The target is a DUF2023 domain-containing protein from Methanosarcinaceae.

Target sequence: MRCIQLNKSTEKLLKRSLDGNMQVFMHHIYEFQKGLRDLILHTTHIRFLNDITATLQKKDIPYIIHPVGEKNINVFFGNEKCIRVINNIGNKKLSQYTDEEDFILGIMLGYDRLQQCERYIQRKNGSSKVEELIG

Starting nanobody (VHH), numbered sequentially along the chain: QVQLVESGGGLVQPGGSLRLSCAASRSTSNIIWTGWYRQAPGKERESVASHQRTGLINYADSVKGRFTISRDNAKNTVYLQMNSLKPEDTAVYYCTTFVIDDEELSWGQGTQVTVSS

Modelled complex:
């Protein structure tokens, strides 16, 4: 049984999702400014690049941009020290990070420490599975 | 979309130097991100150097200390100075940019660099 209200809710949510890319980004900035996160990775379409970088620069938030394919970008932003670490790791696919680099990233993004330790141990044991990327 | 044309590739002996140029059809002051990539036969394209509007510069480990990325806004040109070249630097080199208001990454057609005696 479907109702008209559910269908309208779903359509509204989809429209907000399509128009709301900057709203998600601004929420991430709020989390950073409140001290809840030290580093944020925001993956989005390049069409938002100008708005994102202008906002980060106006708010004096350090950032670094990595291309993802032809039309997408990874925007890392947050604490200057975290940005320096990301810059040192370099512009490469997240799947090409070494076990140590992957661990460093997970910790900086604020993921659970024990889960990141477990992930590190699994990667060092040479699992044949391709590691899932958090992005 | 900005148009990019690479030049300066060629054949050089090991230990030699080349300077690659990437001429942009629009002002380089509007570039938010620029980079040099290379692709050897049978390999994936890899990042060599990047320069961001914030001033951040990154080099691949294999070229650190040997390659330098730079920009000349008066000439609308991005450069890659390559010193102490090695046979493993042999590849097609591409420049690429993100420019204000573009909707996709712009790529040049590439320039061949061959390091061999």
């Amino acid at each position: 049984m479907r109702c008209i209200q559910l269908n309208k809710s779903t359509e509204k949510l989809l429209k907000r999702s399509l128009d709301g890319n900057m709203q998600v980004f601004m929420h991430h900035i709020y989390e950073f400014q409140k001290g809840l996160r030290d580093l944020i990775l925001h993956t989005t379409h390049i069409r938002f690049l100008n708005d994102i970088t202008a906002t980060l620069q106006k708010k004096d938030i350090p950032y670094i941009i990595h291309p993802v394919g032809e039309k997408n970008i990874n925007v890392f932003f947050g604490n200057e020290k975290c940005i320096r670490v990301i810059n040192n790791i370099g512009n490469k696919k997240l799947s090409q990070y070494t076990d140590e680099e992957d661990f460093i990233l997970g910790i900086m993004l604020g993921y659970d420490r024990l889960q990141q330790c477990e992930r590190y141990i699994q990667r060092k044991n040479g699992s044949s599975k391709v590691e899932e990327l958090i992005g | 979309q900005v148009q990019l044309v690479e030049s300066g590739g060629g054949l050089v002996q090991p230990g030699g130097s080349l300077r690659l140029s990437c001429a942009a059809s629009r002002s380089t002051s509007n570039i938010i991100w620029t980079g040099w990539y290379r692709q050897a036969p049978g390999k994936e394209r890899e990042s060599v150097a990047s320069h961001q509007r914030t001033g951040l510069i990154n080099y691949a480990d294999s070229v650190k200390g040997r390659f330098t990325i730079s920009r000349d806004n008066a000439k609308n040109t991005v450069y890659l100075q390559m010193n102490s070249l090695k046979p493993e630097d042999t590849a097609v080199y591409y420049c690429t940019t993100f420019v204000i208001d573009d909707e996709e990454l712009s790529w040049g057609q590439g320039t061949q660099v061959t390091v061999s005696s």

Every structure and outcome here comes from computational prediction of the binding interface, and none has been measured.

Round 1. What happens when the nanobody's CDR3 takes the mutation F98E, exchanging an aromatic ring for a carboxylate?

Result: Predicted binding is greatly reduced. F98 rests against a hydrophobic patch formed by the target's I46, L49, I65, P67 and I73, whereas the glutamate variant cannot be placed on the target with confidence. A charge would probably have to shed water here without finding a polar partner in return. The starting design remains the template, the best design so far and the one on which the next mutation is made.

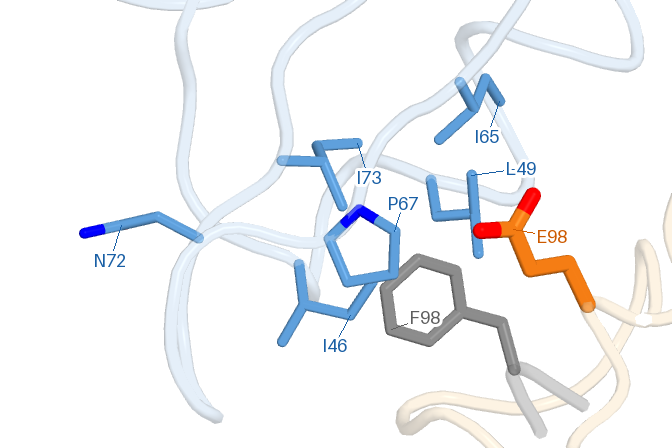
F98E beside target residues I46, L49, I65, P67 and I73, with the old side chain gray, the new one orange and the target's residues blue. These views use one predicted model apiece and draw its polar contacts as dashes; the text goes by what most predictions agree on, which may be fewer bonds.

Round 2. How does CDR1 respond to I32R, which puts a long, positive side chain in place of a branched, nonpolar one?

Result: The mutation is predicted to destabilize the complex severely. Like the isoleucine, R32 touches the target's L49, and it adds a hydrogen bond to N50. Elsewhere, however, the binder's F98 loses contact with target I65. Accommodating arginine may disturb the nearby hydrophobic packing by more than a hydrogen bond can repay.

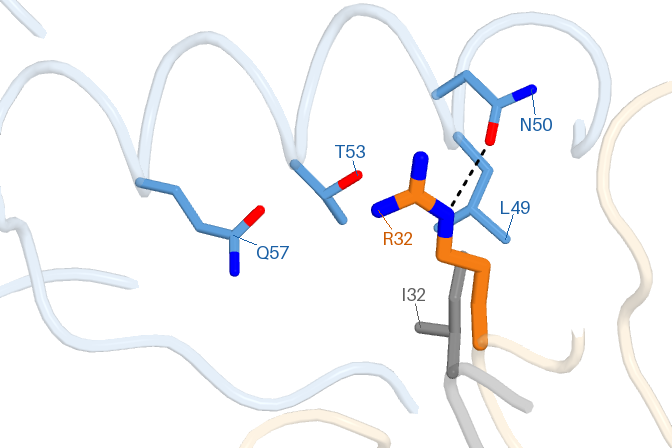
I32R with target residues L49, N50, T53 and Q57.

Round 3. What follows from Q52L, which replaces an amide in CDR2 with a hydrocarbon?

Result: Predicted binding falls sharply. Q52 lies against the target's strand residues I64 and I65 and hydrogen-bonds to the backbone of I65. With leucine, no reliable binding arrangement emerges. Although those target side chains are hydrophobic, their backbone is polar, and leucine's inability to bond to it is a likely cause.

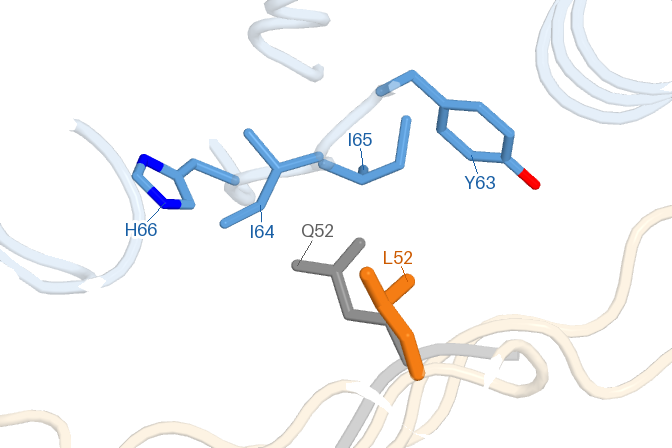
Q52L laid onto the template's pose, near target residues Y63, I64, I65 and H66.

Round 4. What does reversing a charge in CDR3 with D101K do?

Result: Predicted binding is essentially unchanged. D101 only grazes the target's N50, and K101 finds no consistent partner. The binder's E104 also loses its contact with target K71, at no evident cost. Position 101 seems too peripheral for its charge to matter much, and the template keeps aspartate.

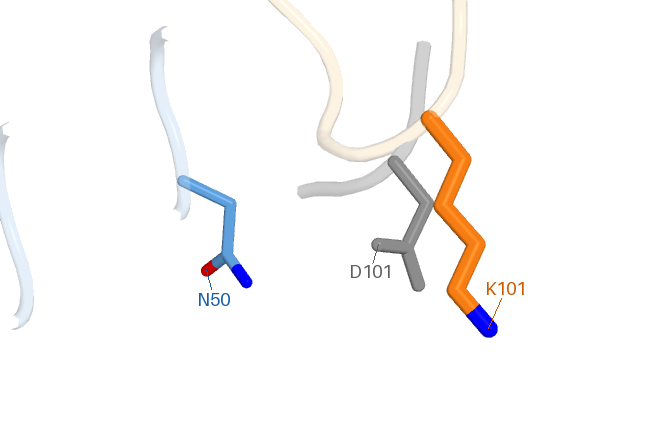
D101K and the target's N50.

Round 5. Suppose CDR3 trades an acid for a nonpolar side chain through E103L: how does the complex fare?

Result: Its predicted stability stays about the same. E103 makes only glancing contact with the target's H45, I46 and R47, while leucine settles against R47. That contact apparently adds too little to matter, and the mutation is not carried forward.

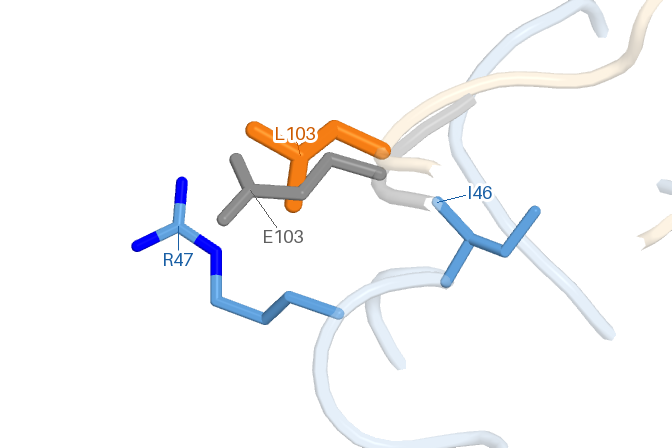
E103L next to target residues I46 and R47.

Round 6. What is the effect of Q52K, which gives this CDR2 position a flexible, positively charged side chain?

Result: Predicted binding is strongly reduced. Glutamine's packing against target I64 and I65, and its bond to the I65 backbone, give way to a complex whose geometry is uncertain. Lysine can donate hydrogen bonds, but it has a different reach and a charge that is costly to bury. Taken with leucine, this suggests that the site prefers a neutral, polar group of glutamine's shape.

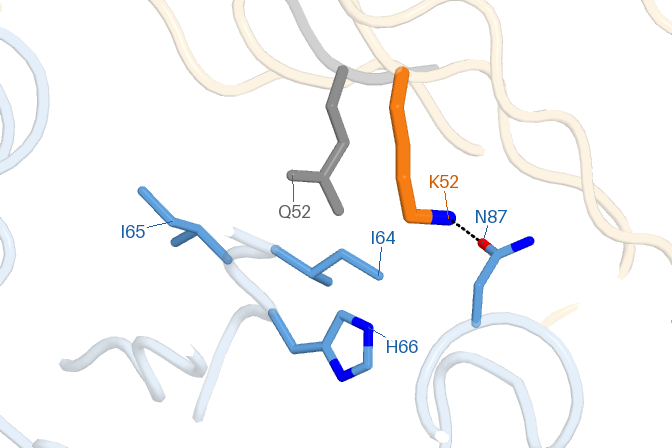
Q52K with target residues I64, I65, H66 and N87.

Round 7. What happens when L56G removes a side chain from CDR2?

Result: A large destabilization of the complex is predicted. L56 leans on the target's I64, and the glycine variant has no dependable docked position. Glycine offers nothing to cover that hydrophobic surface, and it may also make the loop more mobile.

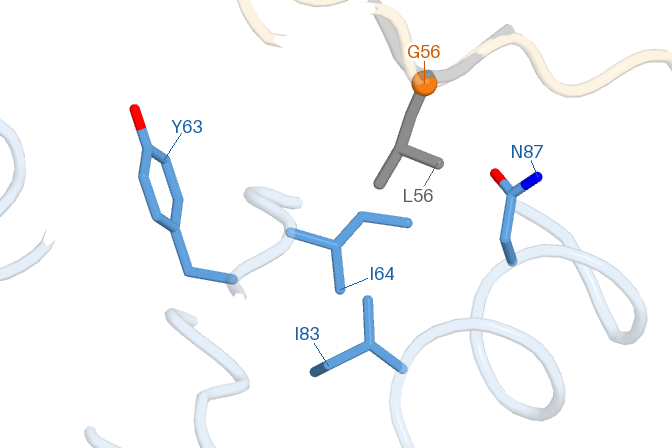
L56G superimposed on the template's pose, with target residues Y63, I64, I83 and N87.

Round 8. What happens when L56Y puts an aromatic ring at the same position?

Result: Predicted binding is improved. Where leucine reaches only the target's I64, tyrosine keeps that contact and extends to I83 and N87 on a helix. The larger side chain appears to span strand and helix, and a ring tipped with a hydroxyl suits such a partly nonpolar, partly polar surface. L56Y joins the template.

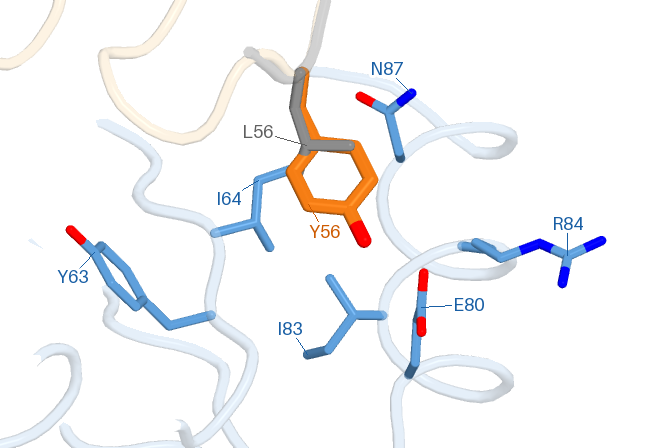
L56Y among target residues Y63, I64, E80, I83, R84 and N87.

Round 9. How does the interface take N58E, which lengthens a CDR2 side chain and makes it negative?

Result: The mutation is predicted to stabilize the complex. N58 hydrogen-bonds to the target backbone at N87 and N91 and touches G90. E58 instead bonds to the target's H66 while lying along N87, G90 and N91. Glutamate's extra reach and its ability to accept a hydrogen bond from histidine plausibly explain the gain.

Changes farther away may contribute too. The binder's K64 gains a hydrogen bond to the backbone of target N88, and contacts seen in the starting design return: binder W33 against target I65, and the salt bridge from binder E44 to target K93. The template now carries L56Y and N58E.

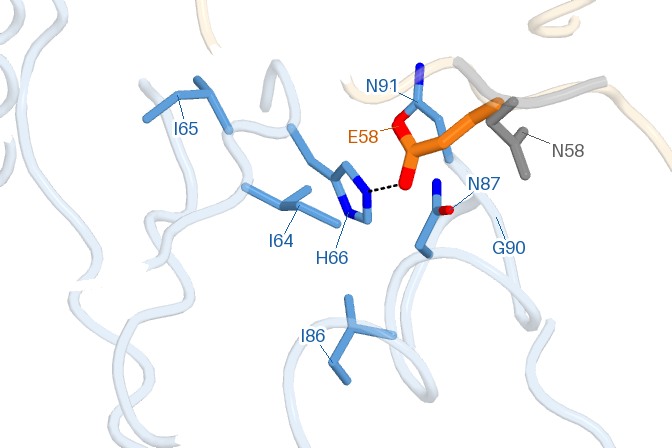
N58E with target residues including H66, N87, G90 and N91.

Round 10. What comes of Y56Q, which swaps the CDR2 ring for a slimmer amide?

Result: Predicted binding is reduced. Q56 still meets the target's I64 but gives up I83 and N87, and the binder's E58 loses contact with target G90. A new contact between binder I32 and target N50 does not make up the difference. The comparison with glycine, leucine and glutamine suggests that tyrosine's advantage lies in how much surface it covers, and Y56 stays.

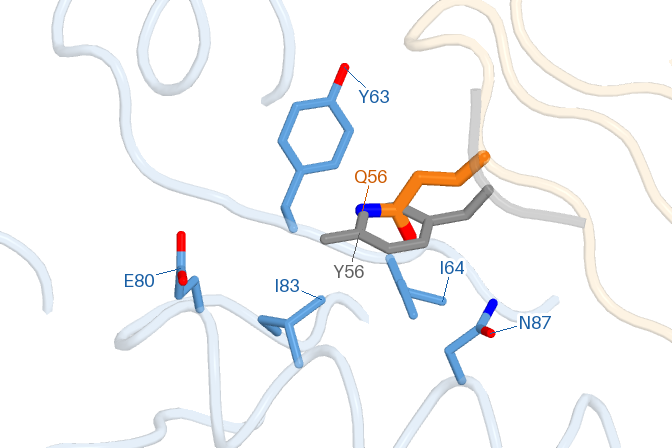
Y56Q near target residues Y63, I64, E80, I83 and N87.

Round 11. What does E103Q do, removing a CDR3 charge while preserving the side chain's size?

Result: There is no appreciable change in predicted binding. In the current template, E103 forms a salt bridge with the target's R47, whereas Q103 merely brushes H45, I46, R47 and K71. Salt bridges at the rim of an interface compete with water and often contribute little, which could be the case here. The template retains E103.

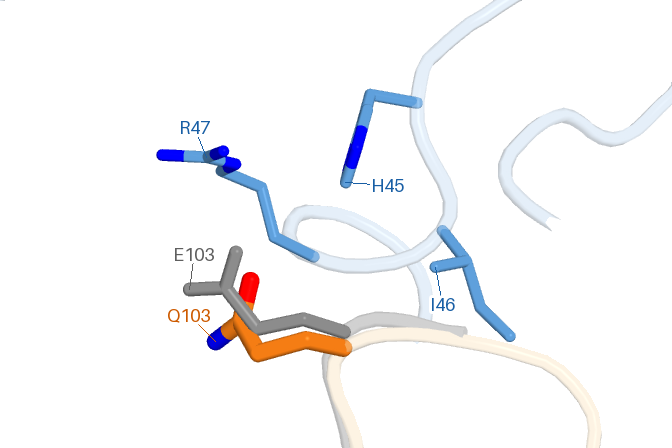
E103Q beside target residues H45, I46 and R47.

Round 12. How does the design fare with I57S, which makes a CDR2 side chain small and polar?

Result: Predicted binding holds about level. Both isoleucine and serine hydrogen-bond to the target's N87 through their own backbone, so the contact need not depend on the side chain. Serine is not adopted.

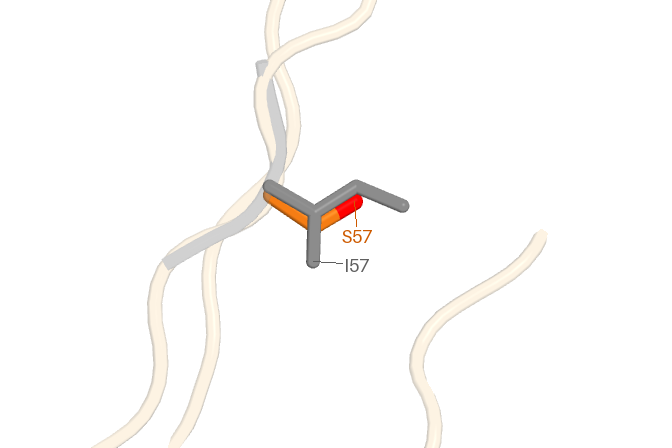
I57S, with no target residue close enough to be drawn.

Round 13. What about I57L, which keeps the side chain nonpolar but moves its branch point?

Result: The complex is predicted to be about as stable as before. The backbone bond to target N87 persists. The binder's S47 gains a hydrogen bond to the backbone of target N91, while binder W33 loses its packing against target I65. These shifts may be minor or may offset each other, and the template is left alone.

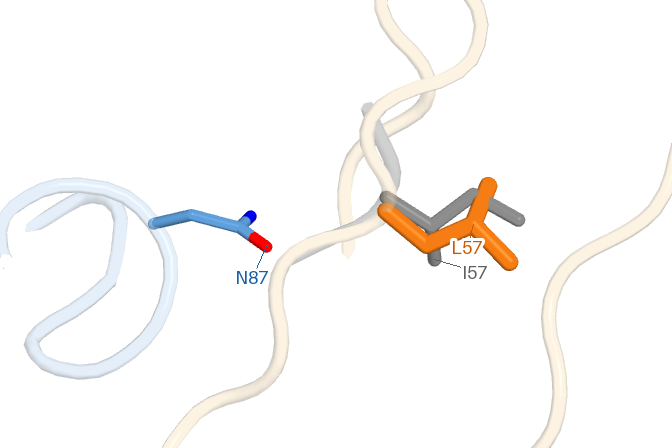
I57L and the target's N87.

Round 14. What follows when E58H replaces the CDR2 carboxylate with an imidazole ring?

Result: Histidine is predicted to destabilize the complex. H58 bonds to the backbone of the target's N88 and touches N88 and G90, but glutamate's bond to H66 and its packing along N87 and N91 are gone. Also lost are the packing of binder W33 on target I65, that of binder S47 on target N91, and the salt bridge from binder E44 to target K93, although binder E104 now reaches target K71. Neither asparagine nor histidine engages the target's H66, which supports the idea that this bond helps glutamate. E58 stays.

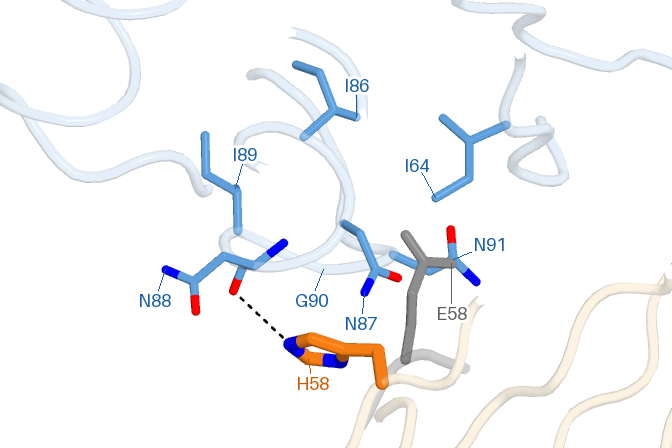
E58H with target residues including N87, N88, G90 and N91.

Round 15. What is the effect of I57Q, which introduces a longer, polar side chain into CDR2?

Result: Predicted binding is effectively unchanged. Q57 makes the same backbone bond to target N87 as isoleucine. Binder S47 picks up a bond to the backbone of target N91, and binder E44 loses its salt bridge with target K93. With serine, leucine and glutamine all tolerated, position 57 appears to work through its main chain. The template keeps I57.

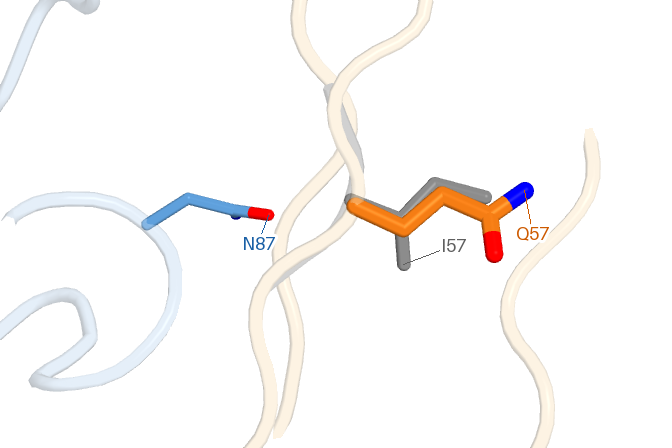
I57Q alongside the target's N87.

Round 16. How does CDR3 respond to F98I, which exchanges the aromatic ring for a smaller, branched hydrocarbon?

Result: Predicted binding improves. F98 contacts the target's I46, L49, I65, P67 and I73, and I98 keeps only I46 and L49. Meanwhile, binder I32 gains packing against target N50, and binder E103 against target R47. The contacts alone do not clearly explain the gain. One possibility is that a compact side chain lets the loops settle against the target helix while preserving the nonpolar character that glutamate lacks. F98I enters the template.

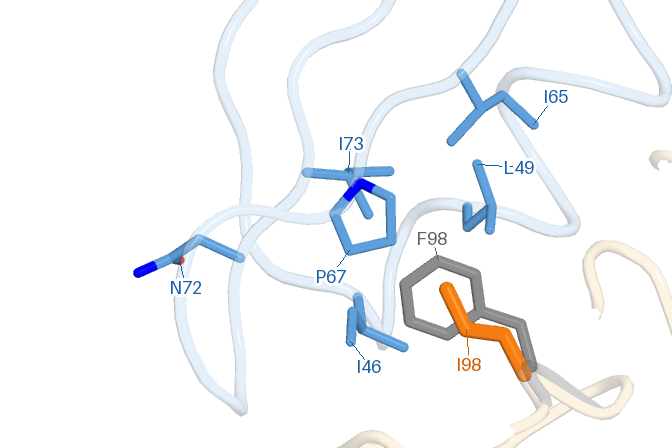
F98I among target residues I46, L49, I65, P67 and I73.

The best design overall combines L56Y, N58E and F98I. Its predicted binding is greatly improved over the start, and its interface is modelled with confidence.

Final sequence: QVQLVESGGGLVQPGGSLRLSCAASRSTSNIIWTGWYRQAPGKERESVASHQRTGYIEYADSVKGRFTISRDNAKNTVYLQMNSLKPEDTAVYYCTTIVIDDEELSWGQGTQVTVSS

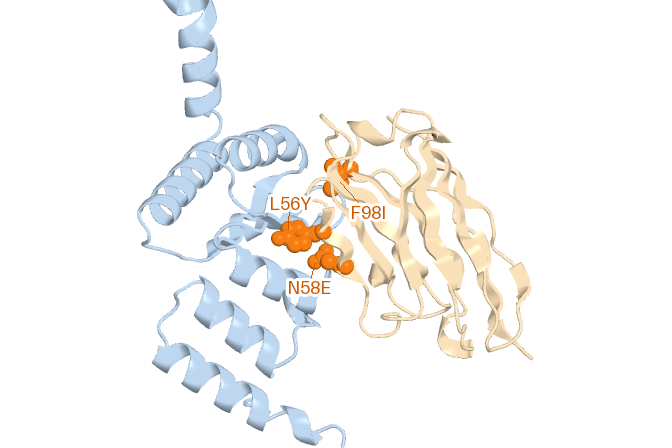
The whole final complex, with the target pale blue, the binder pale orange and the side chains of L56Y, N58E and F98I as orange spheres.

What, then, does this target want from a binder? In CDR2, the predictions favor glutamine at 52 to bond to the backbone of target I65, tyrosine at 56 to span target I64, I83 and N87, and glutamate at 58 to reach target H66. Facing the target helix that carries I46 and L49, they favor compact hydrophobic side chains, with isoleucine at binder positions 32 and 98.

Further contacts appear in both the starting and final models: binder W33 with target I65 and P67, binder Y37 and S47 with target N91, and binder L105 and W107 with target E70. These positions are never mutated, so their importance is untested. Binder positions 57, 101 and 103 tolerate every substitution tried, without predicted gain.

The predictions argue against a negative charge at binder position 98, arginine at 32, leucine or lysine at 52, a smaller side chain at 56 and histidine at 58. They favor side chains whose size and polarity match the local surface, even where that means touching fewer target residues.